# Nanobody mutations against a streptococcal ABC transporter

The target comes from a Streptococcus ABC transporter and may represent a single domain of it. The binding site is a helical surface with charged, polar and hydrophobic side chains.

Target sequence: MIEDVIDAINGLIYLIEKFKINGLQVQVDYLKHLEQELRENSVPDLTTRQKMTIYNQLFPPRGGLSDINYWTNDFESRKQINEQLNTLKTVISDYLLLD

Starting nanobody (VHH): EVQLVESGGRLVRTGGSLRLSCAASGRIPAIIVMGWFRQAPGKEREVVAAINTIMGDTWHADFVKGRFTISRDNAKNTVYLQMNSLKPEDTAVYYCAAGVPTPSGYKFSDWGQGTQVTVSS

This is the structural model for those sequences.
């Protein structure tokens, strides 16, 4: 559902900024762009080409959201936050890879 | 994808106490904020309290401050609303809601079915 994707985008941006996860400014910009497109162009949905363009920027073979990881000495915080990051990025990637 | 189930609503007397519970289930990990809303007959739905489940911050509306307390079970995806010093004006359907922070505030996208709280004179 488009609303779930928008929520995942907002949640992911929040965590990246709150926990100061470095190296992702390009992806944050693309996430903000994707959110705007989804709010403005939900009918019709993005084309397969548009989705793949965004996917390649968000999920490059190395870096980007593909390798997103939060490091902290506190194991429980590290586990909780990384589980959230992985879930949120998966909602977004599933949408972008769906025809 | 989030299923929210409220419980605990019932009839109580003025001055009484009640604890509402909200259990979240389903594909849960996209929940960063949870809150309680209420809607009395003929009135608009209004926010009662909210909690950031990651940071632990809480917020309470002025009309319930000192009387209601939102809390969360750290081991579970469960949020509570402790309601003390209940007044007839607190009579409403209480809804649990879940969502995410945004630059403009909190966005609540998932809602429970509601639980009736009735406070008698």
């Amino acid at each position: 559902m488009i609303e779930d994707v928008i929520d995942a985008i907002n949640g992911l941006i929040y965590l990246i900024e709150k926990f100061k996860i470095n190296g992702l400014q390009v992806q944050v910009d693309y996430l903000k762009h994707l959110e705007q497109e989804l709010r403005e162009n939900s009918v019709p949905d993005l084309t397969t080409r548009q989705k793949m363009t965004i996917y390649n920027q968000l999920f490059p073979p190395r870096g980007g959201l593909s390798d997103i990881n939060y490091w902290t000495n506190d194991f429980e915080s590290r586990k909780q936050i990384n589980e959230q990051l992985n879930t949120l990025k998966t909602v977004i990637s599933d949408y972008l890879l769906l025809d | 994808e989030v299923q929210l189930v409220e419980s605990g609503g019932r009839l109580v007397r003025t001055g009484g106490s009640l604890r509402l519970s909200c259990a979240a289930s389903g594909r849960i990990p996209a929940i960063i904020v949870m809150g309680w809303f209420r809607q009395a007959p003929g009135k608009e739905r209004e926010v009662v309290a909210a909690i950031n489940t990651i940071m632990g911050d809480t917020w309470h509306a002025d009309f319930v401050k000192g009387r209601f307390t939102i809390s969360r079970d750290n081991a579970k995806n469960t949020v509570y609303l402790q309601m003390n010093s209940l007044k007839p004006e607190d009579t409403a359907v209480y809804y649990c809601a879940a969502g995410v922070p945004t630059p403009s505030g909190y966005k609540f996208s998932d809602w429970g079915q509601g639980t009736q709280v009735t406070v008698s004179s």

All structures and effects on binding come from computational prediction, not measurement. Residues are numbered sequentially along each chain, not by an antibody scheme. Every mutation lies in one of the nanobody's binding loops, CDR1 to CDR3, and each mutant is compared with the baseline, the best design so far. The first baseline is the starting nanobody, which has no reliable placement on the target.

## I31T+V100R

In the model, does I31T+V100R tighten or loosen the complex?

Result: It loosens the modelled complex. Hydrophobic residues in CDR1 and CDR3 become polar and positively charged, respectively, but neither design docks reliably enough for contacts to explain the loss.

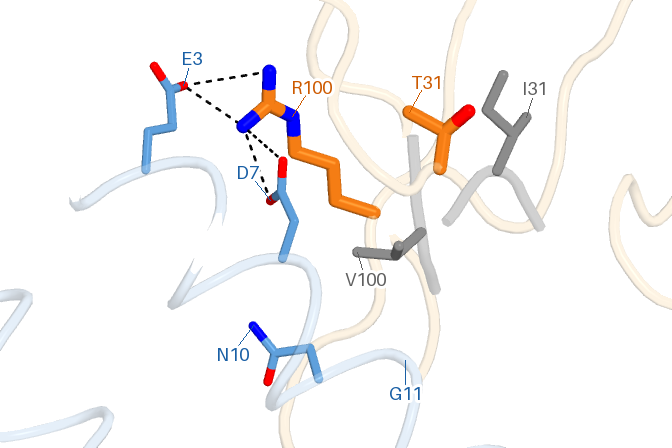
I31T+V100R near target Glu3, Asp7, Asn10 and Gly11, with old side chains gray, new ones orange and target residues blue. In every panel, a dashed line is a polar contact in that particular model; the text counts only contacts that most of the models share.

## M55Q

If we make M55Q, do we lose predicted affinity?

Result: Yes, predicted affinity falls. A neutral, polar amide replaces the methionine thioether in CDR2, and the nanobody's placement remains uncertain.

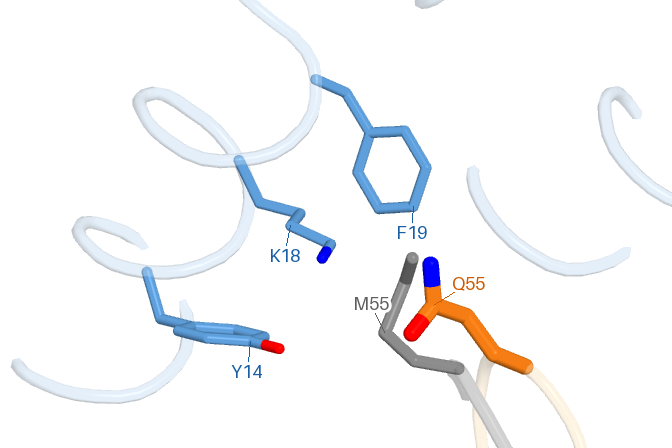
M55Q beside target Tyr14, Lys18 and Phe19.

## S109N

How does S109N affect the computed favourability of binding?

Result: It goes down. A small CDR3 hydroxyl gives way to a larger amide, with no dependable contacts to show why that matters.

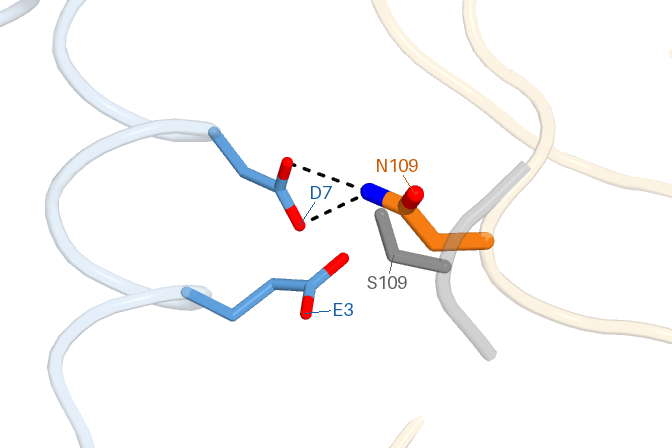
S109N with target Glu3 and Asp7.

## T102I+S109Y

Is T102I+S109Y expected to strengthen binding?

Result: No, it is expected to weaken it. Both CDR3 side chains grow bulkier, but their effects cannot be separated and the binding geometry is unresolved.

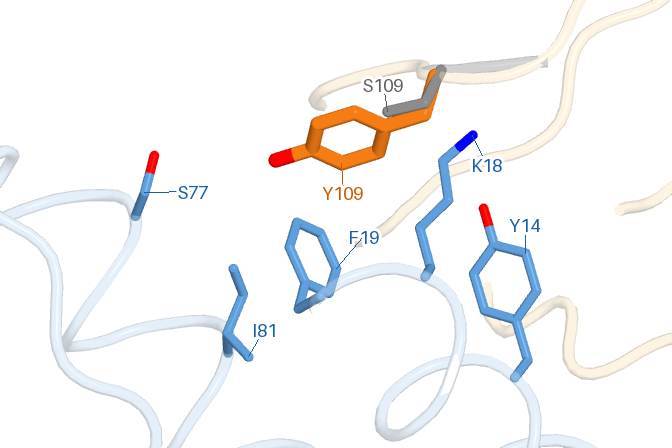
S109Y near target Tyr14, Lys18, Phe19, Ser77 and Ile81, with the old binder laid onto the new pose.

## P29L

Is the P29L mutant predicted to bind more strongly or more weakly?

Result: It is predicted to bind more weakly. Leucine removes proline's backbone constraint from CDR1, though no trustworthy pose links this to the loss.

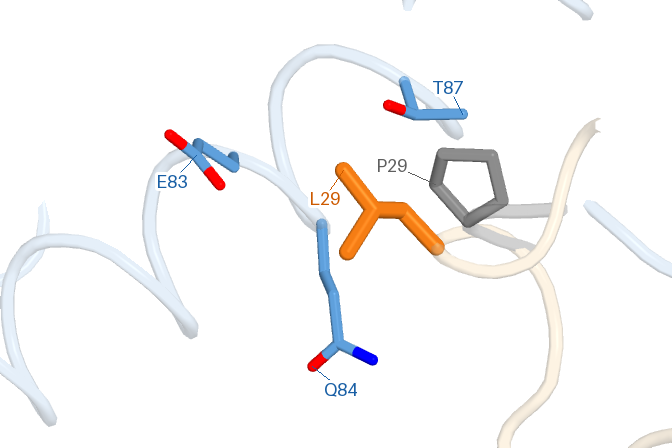
P29L beside target Glu83, Gln84 and Thr87.

## M55W

Does M55W tighten or loosen the modelled complex?

Result: It loosens it. A large aromatic side chain offers more surface to bury, yet the nanobody still finds no convincing position.

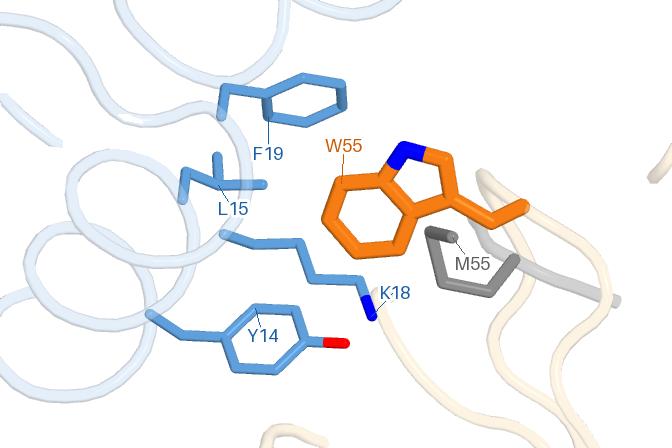
M55W with target Tyr14, Leu15, Lys18 and Phe19.

## P103L

Does P103L cost us predicted affinity?

Result: Yes, predicted affinity drops. Replacing proline may make CDR3 more flexible, but the docking is too uncertain to establish a cause.

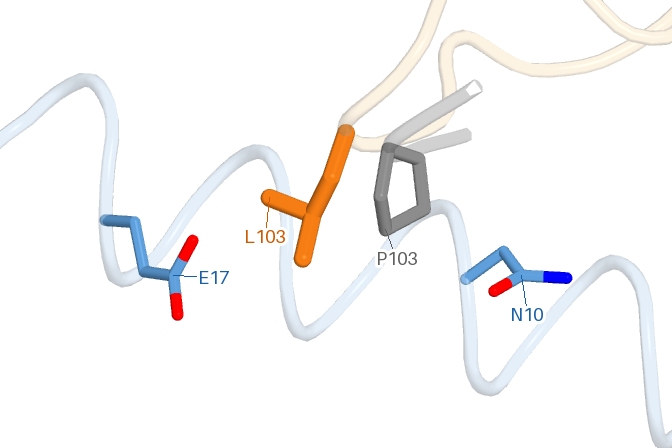
P103L near target Asn10 and Glu17.

## I32H

What does I32H do to the computed favourability of binding?

Result: It lowers it. A polar ring replaces a branched hydrocarbon in CDR1, and neither residue has a reliably identified partner.

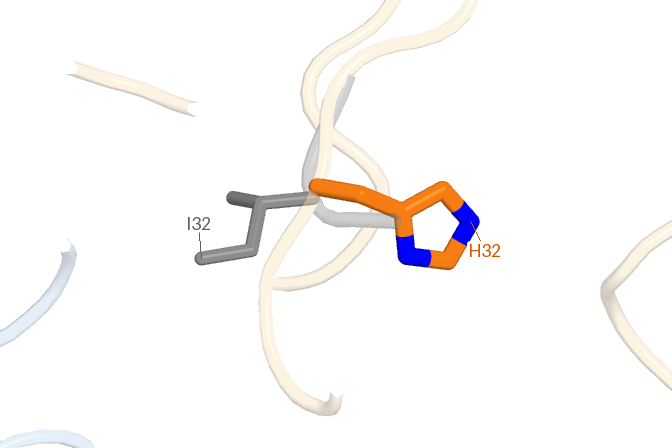
I32H, with the old binder laid onto the new pose and no target residue close enough to draw.

## N52Y

Is N52Y likely to strengthen modelled binding?

Result: No, modelled binding weakens. A small CDR2 amide becomes a bulky phenol, within an interface that remains ill defined.

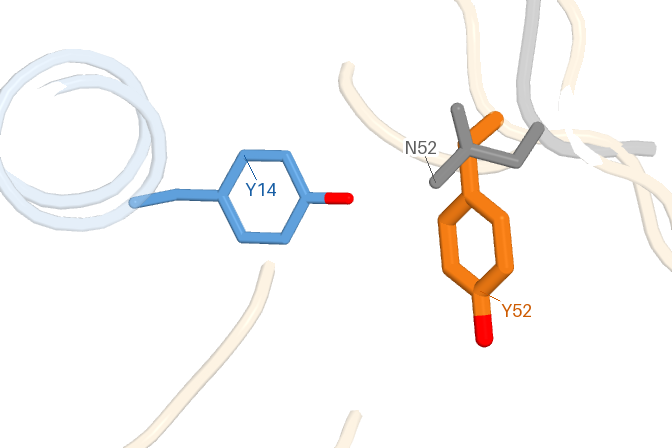
N52Y beside target Tyr14.

## N52D

Is N52D predicted to strengthen or weaken binding?

Result: It is predicted to weaken it. Aspartate keeps asparagine's size but adds negative charge and loses a hydrogen-bond donor. The uncertain pose cannot tell us which matters.

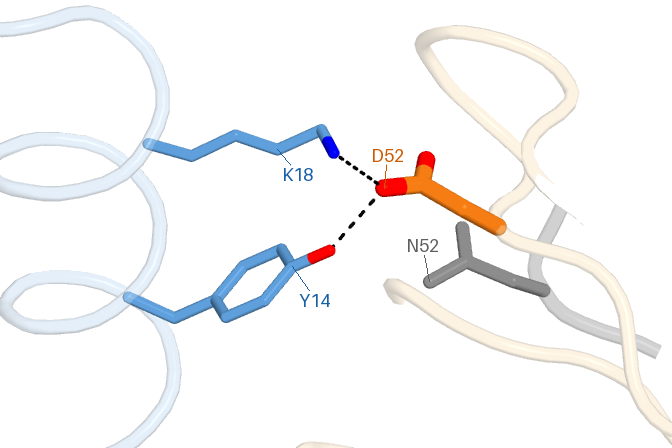
N52D with target Tyr14 and Lys18.

## P29T+S109N

In the model, does P29T+S109N tighten or loosen the complex?

Result: The modelled complex loosens, again without interpretable contacts. S109N is unfavourable alone, so the threonine's role is unclear. The starting nanobody remains the baseline.

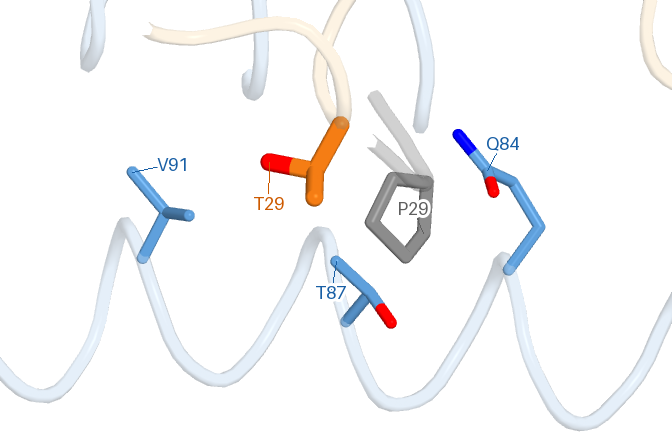
P29T near target Gln84, Thr87 and Val91.

## M55D

If we make M55D, do we lose predicted affinity?

Result: No, we gain it. The nanobody now takes a well-defined position, with its Asp55 forming a salt bridge to target Lys18. Since neutral glutamine and tryptophan both fare worse than methionine, the negative charge is the likely advantage. M55D enters the baseline.

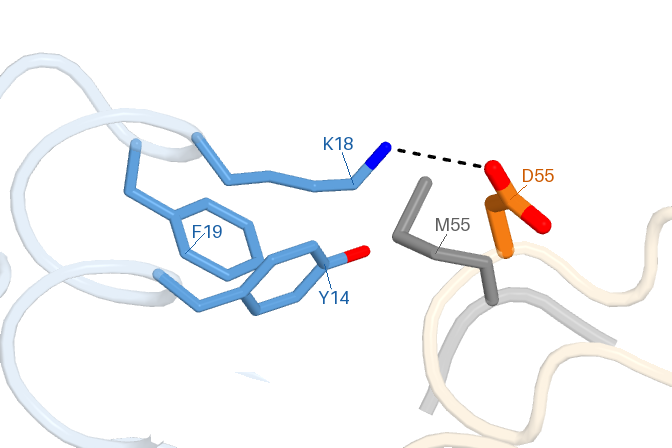
M55D beside target Tyr14, Lys18 and Phe19.

## V100K+P101F

How does V100K+P101F affect the computed favourability of binding?

Result: It goes down sharply. In the baseline's CDR3, Val100 rests against target Asp7, and Pro101 against target Asn10, Gly11 and Tyr14. The mutant can no longer be placed reliably. Although lysine could in principle pair with aspartate, larger side chains may not fit this close to the helix. Either mutation could be responsible, and neither is kept.

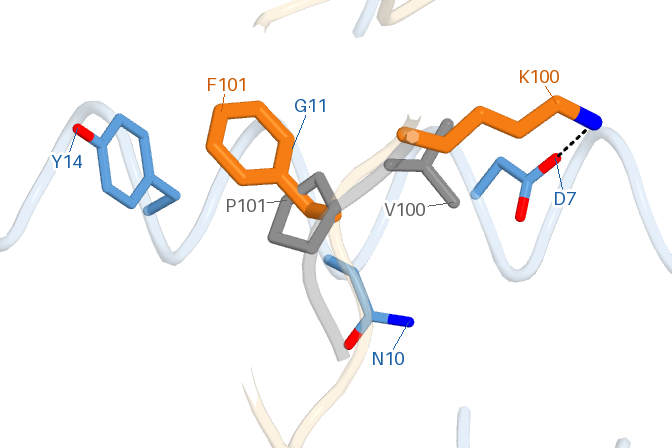
V100K+P101F with target Asp7, Asn10, Gly11 and Tyr14.

## P29S+I32L

Is P29S+I32L expected to strengthen binding?

Result: No, predicted binding stays about the same. In CDR1, Pro29 makes a backbone hydrogen bond to target Gln84 and touches target Thr87 and Leu88, whereas Ser29 only lies against Gln84 and Thr87. Nanobody residue 32 shifts from target Tyr14 to Gly11, and nanobody Thr102 gains contact with target Asn10. The gains and losses may cancel. The baseline is unchanged.

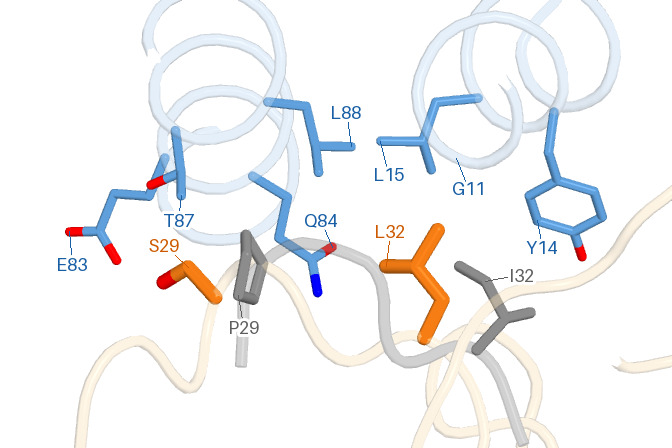
P29S+I32L near target Gly11, Tyr14, Gln84, Thr87 and Leu88.

## I32L

Is I32L alone predicted to strengthen or weaken binding?

Result: It is predicted to strengthen it. Leucine again trades isoleucine's contact with target Tyr14 for Gly11, and nanobody Thr102 meets target Asn10. The gain comes even though nanobody Pro29 loses its hydrogen bond and nanobody Glu1 approaches the similarly charged target Asp4.

Glycine leaves a hollow on a helix, which leucine may fill better than isoleucine or polar histidine. The comparison also suggests that P29S offsets this benefit in the double mutant. I32L joins M55D in the baseline.

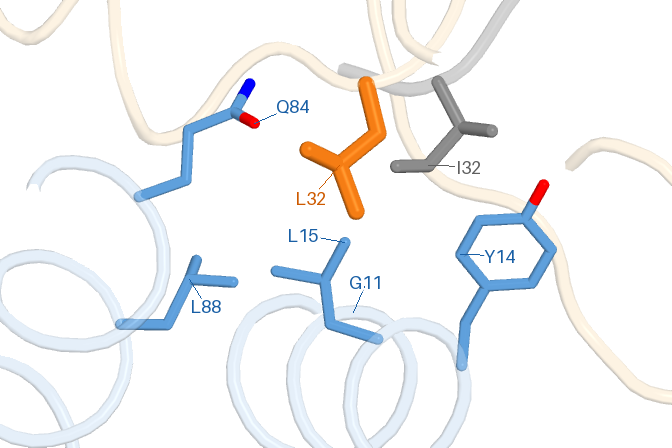
I32L with target Gly11, Tyr14, Leu15, Gln84 and Leu88.

## R27F

Does R27F tighten or loosen the modelled complex?

Result: It loosens it. Arg27 in CDR1 lies against target Thr87 and Val91, while phenylalanine reaches only Thr87. Nanobody Pro29 also loses contact with Thr87. The reduced packing appears to outweigh any relief from separating nanobody Glu1 and target Asp4. Arginine stays.

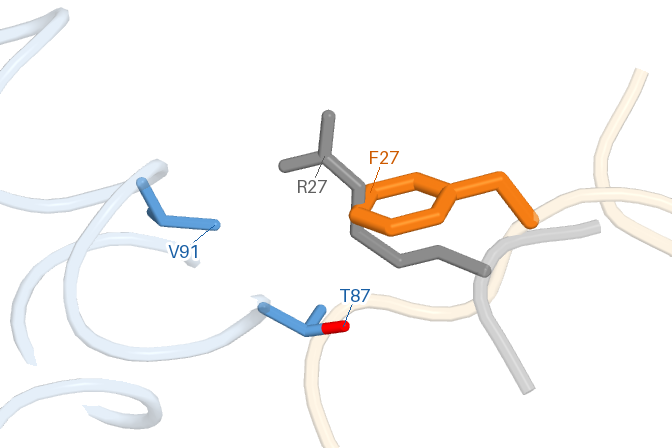
R27F beside target Thr87 and Val91.

## P29G+A30M

Does P29G+A30M cost us predicted affinity?

Result: No, predicted affinity rises greatly. In CDR1, Ala30 only grazes target Thr87 and Leu88, whereas Met30 packs against target Asp4, Ala8 and Thr87. Nanobody Gly29 exchanges proline's packing against target Gln84 and Thr87 for a backbone hydrogen bond to Gln84. Nanobody Leu32 adds contact with target Tyr14, and two like-charge pairings disappear: nanobody Glu1 with target Asp4, and nanobody Lys107 with target Arg39.

Glycine may let the loop settle while methionine spans two helical segments, but neither mutation is tested alone. Both enter the baseline.

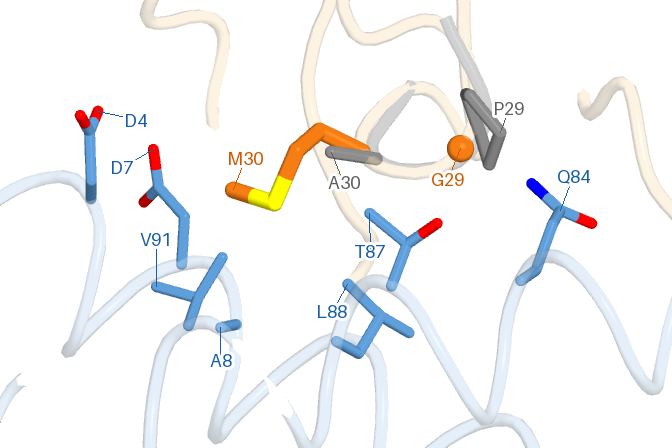
P29G+A30M near target Asp4, Ala8, Gln84, Thr87 and Leu88.

## D55W

How does D55W affect the computed favourability of binding?

Result: It falls steeply. Tryptophan in CDR2 touches target Tyr14, Lys18 and Phe19 but cannot keep aspartate's salt bridge to Lys18. Nanobody Gly29 loses its hydrogen bond, and nanobody Lys107 again nears target Arg39. A new salt bridge from nanobody Arg27 to target Asp94 and a backbone hydrogen bond from nanobody Thr53 to target Gln80 do not compensate. Charge again seems to matter more than bulk here, and aspartate stays.

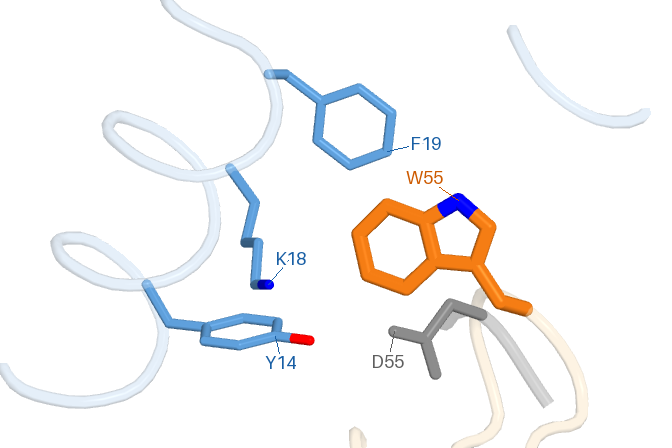
D55W with target Tyr14, Lys18 and Phe19.

## The best design: P29G+A30M+I32L+M55D

Final sequence: EVQLVESGGRLVRTGGSLRLSCAASGRIGMILVMGWFRQAPGKEREVVAAINTIDGDTWHADFVKGRFTISRDNAKNTVYLQMNSLKPEDTAVYYCAAGVPTPSGYKFSDWGQGTQVTVSS

This design is predicted to bind far better than the start, with a confidently modelled interface.

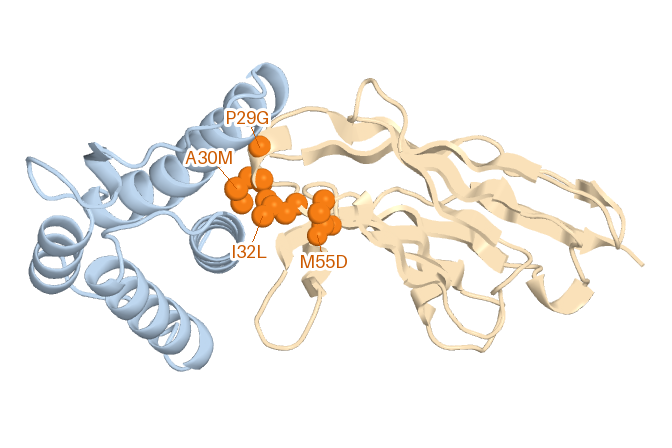
The whole final complex, with the target pale blue, the nanobody pale orange and the side chains changed by P29G+A30M+I32L+M55D as orange spheres.

## What this target wants from a binder

In CDR2, the predictions favour a negative charge at position 55, paired with target Lys18. Nearby, nanobody Asn52 hydrogen-bonds to target Tyr14, and nanobody Ile54 covers the hydrophobic patch of target Tyr14, Leu15, Phe19 and Ile81.

In CDR1, they favour leucine at 32, against target Gly11, Tyr14 and Leu15, and glycine at 29 together with a long, flexible methionine at 30. Nanobody Gly29 and Ile31 make backbone hydrogen bonds to target Gln84, while nanobody Arg27 rests on target Thr87.

In CDR3, the favoured design keeps compact Val100, Pro101 and Thr102 against the target helix from Asp7 to Tyr14. Nanobody Ser109 hydrogen-bonds to target Asp7, and nanobody Lys107, never varied here, forms salt bridges with target Glu3 and Asp7.

The predictions argue most strongly against replacing nanobody Asp55 with tryptophan and against V100K+P101F. They also disfavour phenylalanine at 27, leucine at 29 or 103, histidine at 32, tyrosine or aspartate at 52, glutamine at 55 and asparagine at 109, although all but the first come from designs with uncertain poses.